# A nanobody against a DUF551 domain-containing protein

Target, a DUF551 domain-containing protein: MIDEKKITEASDAYIGYPKEVDEGVETSMRRDAFRAGVEWFKQALWHDASEEPQVAKQILVQWLNEGEVDYEVDWVYPGVDWCIYVKNNNIIKWCYIDNLH

Starting nanobody (both chains are numbered sequentially): QVQLQESGGGLVQAGGSLRLSCAASGRTDIVALMGWFRQAPGKEREFVATVRLRNGKTVYADFVKGRFTLSRDNAKNMVYLQMNSLKPEDTAVYYCGASRDDPLSPYEDDYDYWGQGTQVTVSS

In silico complex, binder last:
């Protein structure tokens, strides 16, 4: 799991040294840009449940399993009702498995 | 070995409702999916709905349009298909199928065990 400590370590590696109290504005802006890129990727990876995936693809779904958040890999088959699948299974969001390589 | 027995079929007027049941017996521990298919005279068997028994996740064929609800009762090794707003074109023999494999598949070839079928007739 990527946590705040790992994000900081990656930012430091990108910059070349750990954050300093007196580092310049340009270096501080580069740290901010790195973190903005991380946030963009986290949001761009996942698709809202209202967005129907392409058929013949594997997806990782986040869904409510008896009121608890759970994750499961599902295949998207042609001829099945996506809207009902989302509604009946409380699908929250999904991503293509291919995007996790 | 798994045995499946359907029940609940019958004659109903258009707009009516029926509830189909499927009882599984035998080696039910190896069954991952249970679902419903139907076959009208002169047509091929077509997918209706299936449920993953370990967590209750379901998929439905597009033609169902929210009219049918598939549910399970693992304690009784049963699945149920509640069919509402029935139309004459829903007239068919309904078959219960079971699969050892976990993907929520609409393809009949992915189902290993079958019941004998129950007739549903919807009159106008």
């Amino acid at each position: 799991m990527i946590d705040e400590k790992k994000i900081t370590e990656a930012s430091d590696a990108y910059i070349g040294y750990p954050k300093e109290v007196d580092e310049g504005v340009e270096t501080s802006m580069r740290r901010d840009a790195f973190r903005a890129g991380v946030e963009w990727f986290k949001q761009a990876l996942w698709h809202d449940a209202s967005e129907e995936p392409q058929v013949a693809k594997q997806i990782l779904v986040q869904w409510l399993n008896e009121g608890e958040v759970d994750y499961e890999v599902d295949w998207v088959y042609p001829g099945v009702d996506w809207c009902i699948y989302v509604k009946n299974n409380n699908i929250i969001k999904w991503c293509y498995i291919d995007n996790l390589h | 070995q798994v045995q499946l027995q359907e029940s609940g079929g019958g004659l109903v007027q258009a707009g009516g409702s029926l509830r189909l049941s499927c009882a599984a017996s035998g080696r039910t521990d190896i069954v991952a999916l249970m679902g419903w298919f139907r076959q009208a005279p002169g047509k091929e068997r077509e997918f209706v709905a299936t449920v993953r028994l370990r967590n209750g996740k379901t998929v439905y064929a597009d033609f169902v349009k929210g009219r049918f609800t598939l549910s399970r009762d693992n304690a009784k090794n049963m699945v149920y298909l509640q069919m509402n707003s029935l139309k004459p074109e829903d007239t068919a023999v309904y078959y219960c199928g079971a699969s050892r494999d976990d993907p929520l598949s609409p393809y009949e070839d992915d189902y290993d065990y079958w019941g004998q079928g129950t007739q549903v007739t919807v009159s106008s």

All structures and outcomes here are computed, with each effect judged by a predicted interface score and none measured in a laboratory.

## CDR2 and the target's strands

The first mutant of the nanobody is N55->K/S105->N. N55, in CDR2, lies against target W63 and hydrogen-bonds to target E72, while S105, in CDR3, only grazes target Y77. Predicted binding is reduced. No reliable pose emerges, and the two effects cannot be separated.

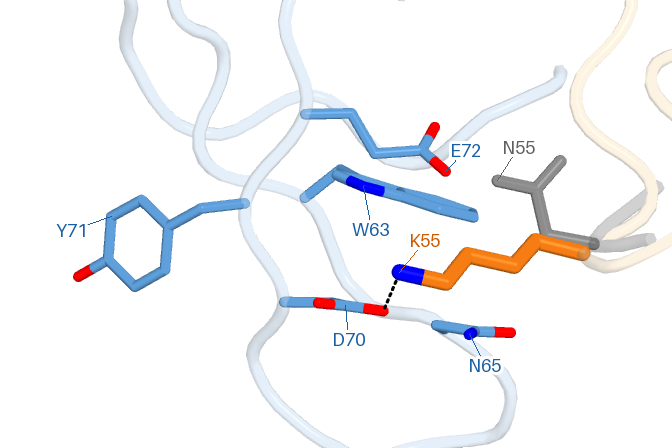
N55->K near target W63 and E72, with the old side chain gray, the new one orange and target residues blue. In every panel, a dashed line is a polar contact in that particular model; the text counts only contacts that most of the models share.

R54->S/Y107->W replaces a CDR2 salt bridge partner of target E72 and a CDR3 ring resting on target Y77. This mutant is inferior by the score, and its placement is uncertain. The missing charge or the larger ring could be responsible.

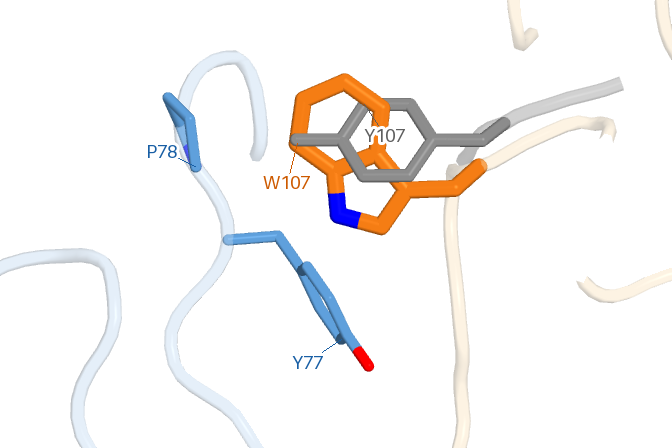
Y107->W near target Y77 and P78.

N55->H alone puts a ring in place of the amide that meets target W63 and E72. Predicted binding is greatly reduced, with no dependable pose. Histidine can donate a hydrogen bond, but its bulk and geometry may fit less well.

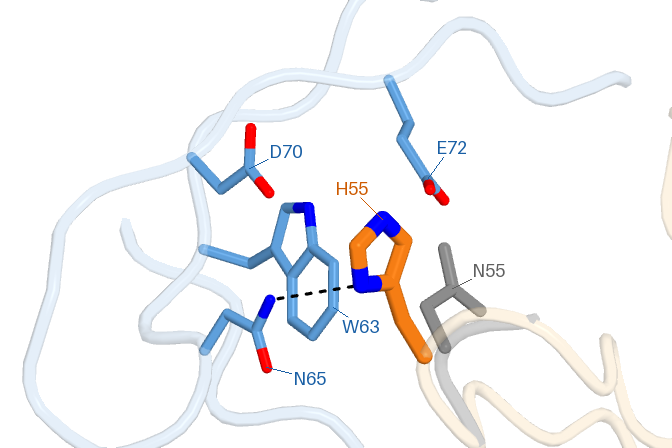
N55->H near target W63 and E72.

N55->S shortens the same side chain. The result is inferior by the score, again without a settled pose. Serine may be too short to reach target E72 while covering W63.

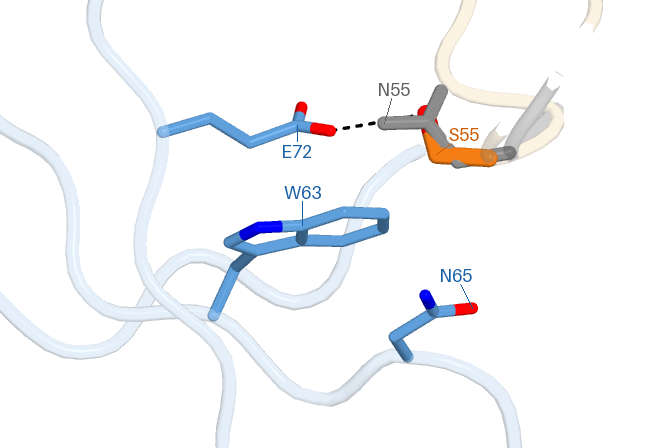
N55->S near target W63 and E72.

K57->E reverses a CDR2 charge. The lysine lies against target W63, Y85 and N89 and forms salt bridges with E72 and D74. Predicted binding is sharply reduced. The complex cannot be modelled with confidence, probably because the two target carboxylates repel a third.

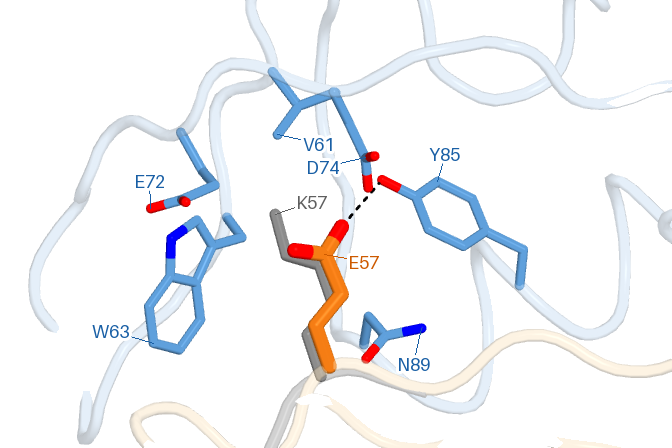
K57->E near target W63, E72, D74, Y85 and N89.

## The patch around target Y77, V80 and Y85

V59->Y/Y107->N changes a CDR2 valine touching target V80 and Y85, along with the ring resting on target Y77. The mutant is inferior by the score and has no reliable pose. Losing the CDR3 ring or crowding in a tyrosine might each contribute.

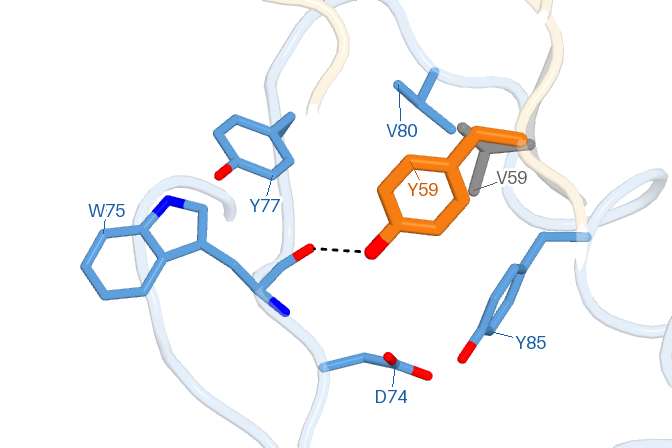
V59->Y near target Y77, V80 and Y85.

A32->G/V59->F pairs a mutation at that valine with one in CDR1, where A32 has no lasting target contact. Predicted binding is improved, and this mutant becomes the template, the design on which further mutations are made. F59 keeps target V80 and Y85 and also reaches Y77, while nanobody T58 gains a hydrogen bond to target N89. Fuller coverage of the hydrophobic patch is a plausible cause, although G32 may help indirectly.

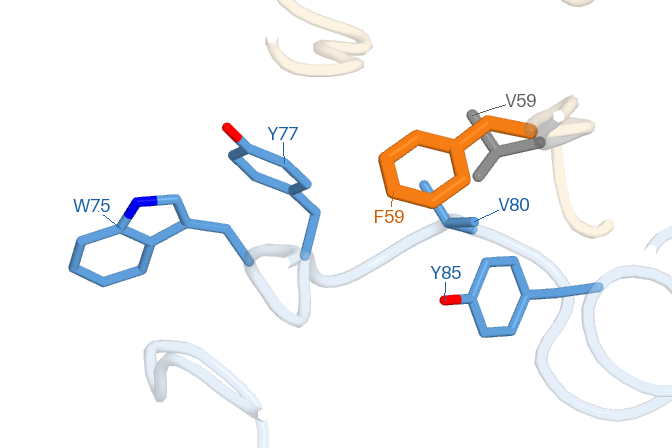
V59->F near target Y77, V80 and Y85.

F59->I/L104->P replaces the new ring and a CDR3 leucine whose backbone hydrogen-bonds to target Y77. Against the template, predicted binding is reduced. I59 touches only target V80 and Y85, and P104 merely brushes Y77. Nanobody D62 gains contact with target V80, but R52 loses its salt bridge to target D74. Both mutations loosen the hold on Y77, which may explain the result.

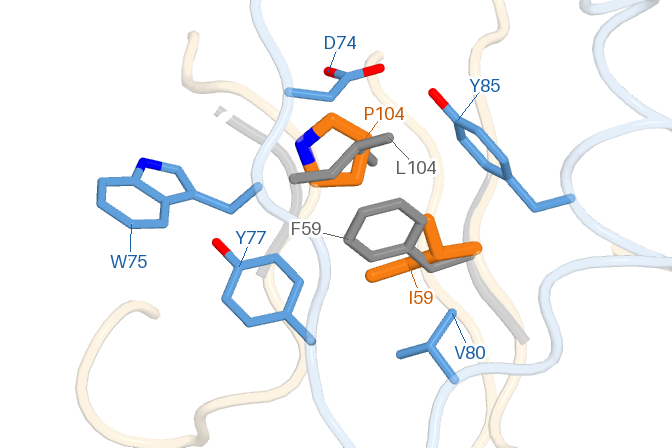
F59->I/L104->P near target D74, Y77, V80 and Y85.

## Contacts with target W63, E72 and N89

N55->H is now made on the F59 template, where the asparagine still meets target W63 and E72. It is inferior by the score. Histidine keeps both interactions and adds packing against E72, so the contacts do not explain the decline.

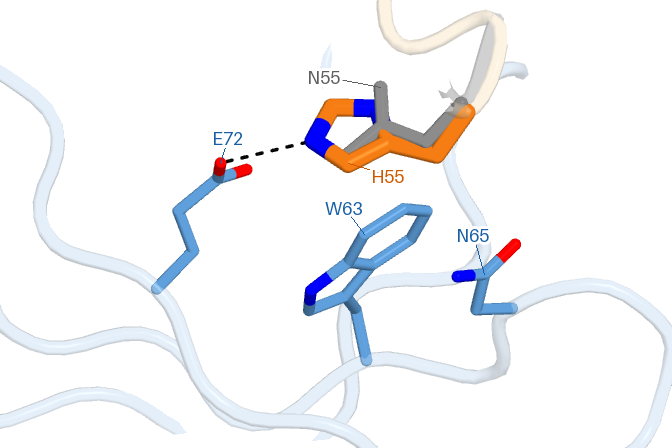
N55->H near target W63, N65 and E72.

K57->R/T58->N alters the lysine that bridges target E72 and D74, and the threonine that hydrogen-bonds to target N89 through both backbone and side chain. Predicted binding is reduced. R57 retains the salt bridges and bonds to N89, but no longer touches target Y85. N58 keeps only the backbone bond. Either loss could matter, and preserving the charge does not suffice here.

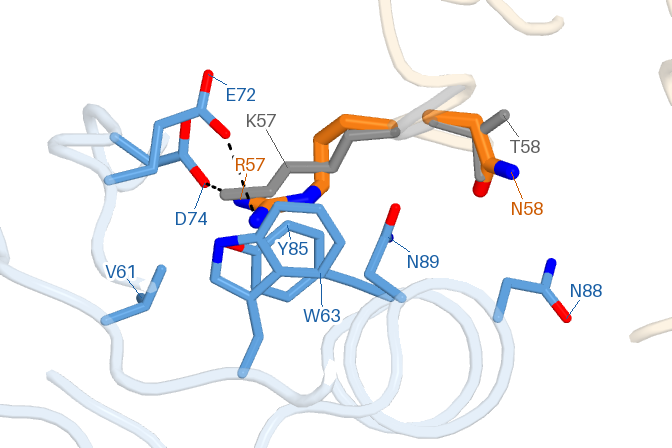
K57->R/T58->N near target E72, D74, Y85 and N89.

## CDR3 and the target's Y77 loop

F59->K/L104->F exchanges the ring on target Y77, V80 and Y85 for a charged chain, and enlarges the leucine whose backbone bonds to Y77. The mutant is far inferior by the score, with no trustworthy pose. Burying a charge in a hydrophobic patch is probably costly, though F104 may also interfere.

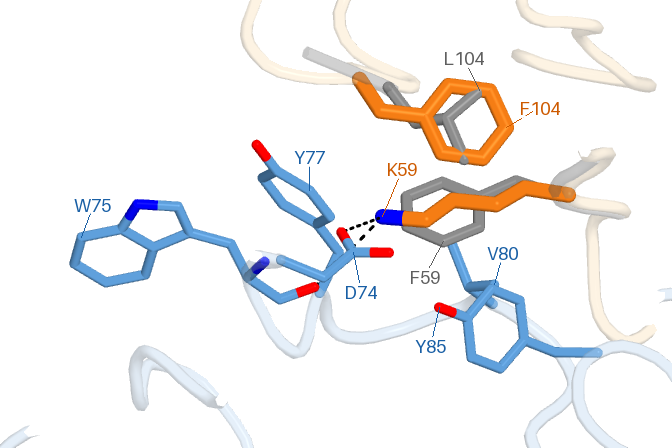
F59->K/L104->F near target Y77, V80 and Y85.

S105->E puts an acid where serine only skims target Y77. Predicted binding is reduced. E105 barely meets target W75. Nanobody R52 and F59 gain packing on target E72 and D74 respectively, but F59 leaves Y77 and V80, and T58 loses a hydrogen bond to target N89. A peripheral mutation thus appears to shift the central contacts.

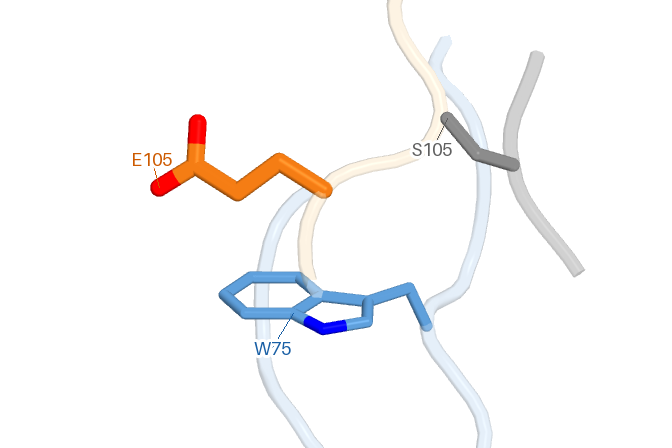
S105->E near target W75, with the old binder laid onto the new pose.

L104->I swaps the leucine that bonds to target Y77 through its backbone for an isomer. Predicted binding is greatly reduced, and the pose becomes uncertain. Branching next to the backbone may disturb the shape of CDR3, though no contacts are available to confirm this.

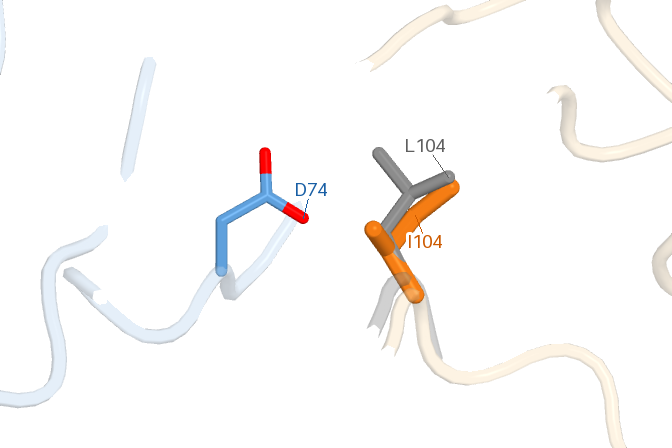
L104->I near target D74.

## CDR2 and the surrounding loops

N55->S is also made on the F59 template, removing the amide at target W63 and E72. It is far inferior by the score and yields no reliable pose. Since serine and histidine each lower the score in both backgrounds, the site seems to favor asparagine's particular size and shape.

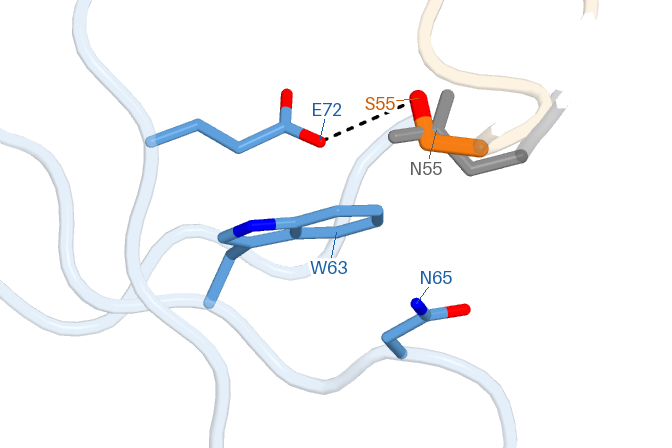
N55->S near target W63, N65 and E72.

G56->L/F59->L replaces a CDR2 glycine that grazes target N89 and the ring on target Y77, V80 and Y85. Predicted binding is essentially unchanged, and the template is kept. L56 remains marginal, L59 touches all three of the ring's partners, and nanobody D62 gains contact with target V80. Nonpolar reach may count for more than aromaticity at position 59.

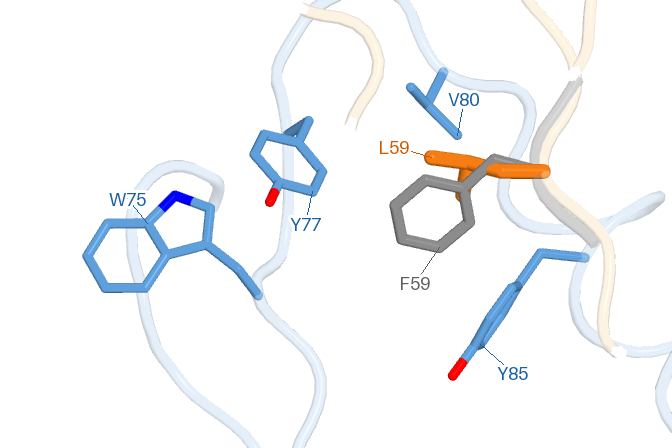
F59->L near target Y77, V80 and Y85.

L33->I/E108->P changes one residue in CDR1 and one in CDR3, neither in steady contact with the target. The mutant is superior by the score and becomes the template. Both positions remain out of contact, while nanobody R52 gains packing on target E72. An indirect effect, such as proline stiffening CDR3, is possible, but neither mutation is tested alone.

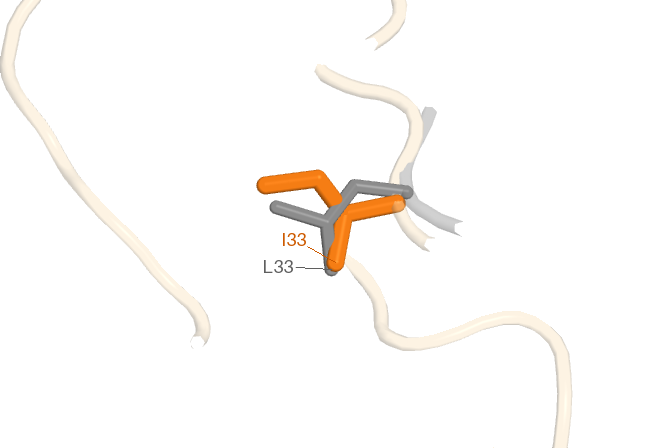
L33->I, with no target residue close enough to be drawn.

K57->H replaces the lysine that touches target W63, Y85 and N89 and pairs with E72 and D74. Predicted binding is greatly improved, and the mutation is carried forward. H57 packs against target W63, E72 and N89, giving up both salt bridges and the Y85 contact. Nanobody F59 now touches target D74, and D102 sits near the like-charged target E72. A compact, largely neutral ring may fit better than a long cation, while avoiding the repulsion expected of glutamate.

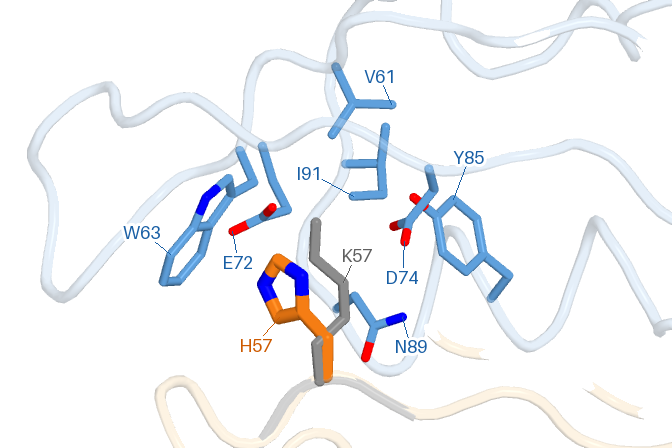
K57->H near target W63, E72, D74 and N89.

G56->R/F59->Y adds a charge at the glycine beside target N89 and a hydroxyl to the ring on target D74, Y77, V80 and Y85. The mutant is far inferior by the score. R56 hardly touches N89, while Y59 hydrogen-bonds to the backbone of target W75 and stops packing on D74. Nanobody L104 regains its backbone bond to target Y77, but H57 loses contact with target E72. The hydroxyl may displace CDR2, or arginine may strain the loop.

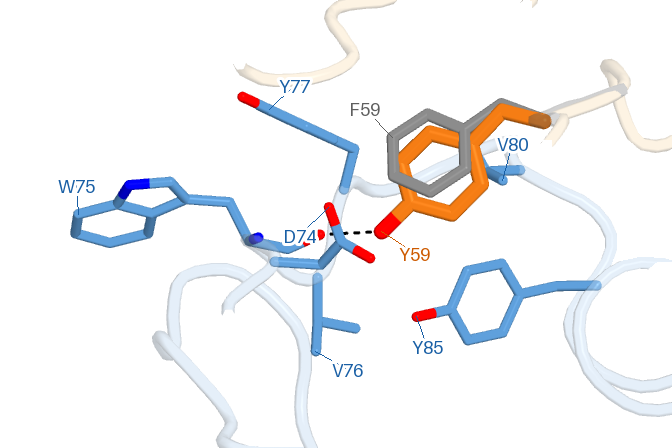
F59->Y near target D74, W75, Y77, V80 and Y85.

## The interface as a whole

The best design carries A32->G/L33->I/K57->H/V59->F/E108->P. It is far superior to the starting nanobody by the score, and its interface is predicted with confidence.

Its sequence is: QVQLQESGGGLVQAGGSLRLSCAASGRTDIVGIMGWFRQAPGKEREFVATVRLRNGHTFYADFVKGRFTLSRDNAKNMVYLQMNSLKPEDTAVYYCGASRDDPLSPYPDDYDYWGQGTQVTVSS

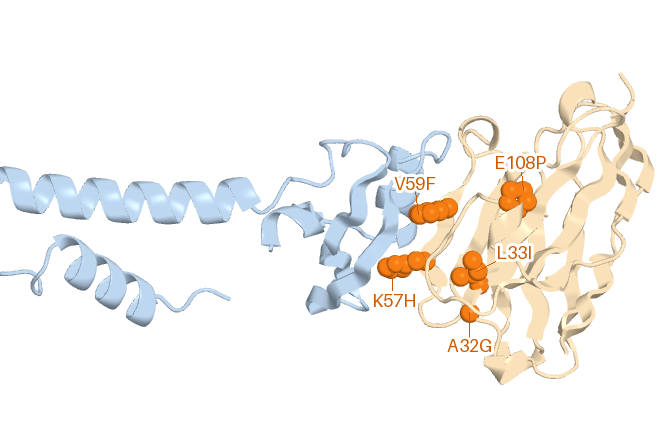
The final complex, with the target pale blue, the nanobody pale orange and side chains that differ from the start as orange spheres.

The predictions favor an interface led by CDR2. On the target's strands, nanobody R52 pairs with E72 and D74, R54 pairs with E72, and N55 offers an amide to E72 while lying against W63. Position 57 does best with histidine, despite the nearby acids. Position 59 suits a sizeable nonpolar side chain that reaches target Y77, V80 and Y85, namely phenylalanine or possibly leucine.

Around these, nanobody T58 hydrogen-bonds to target N89, and P106 and Y107 cover target Y77. Framework residues Y60 and D62 make backbone hydrogen bonds with target D81 and G79 respectively, though neither position was varied.

The predictions argue against an acid at nanobody position 57 or 105, against replacing N55, and against even the conservative L104->I. Tyrosine and lysine at position 59 also look unfavorable, with the caution that each was tried only alongside another mutation.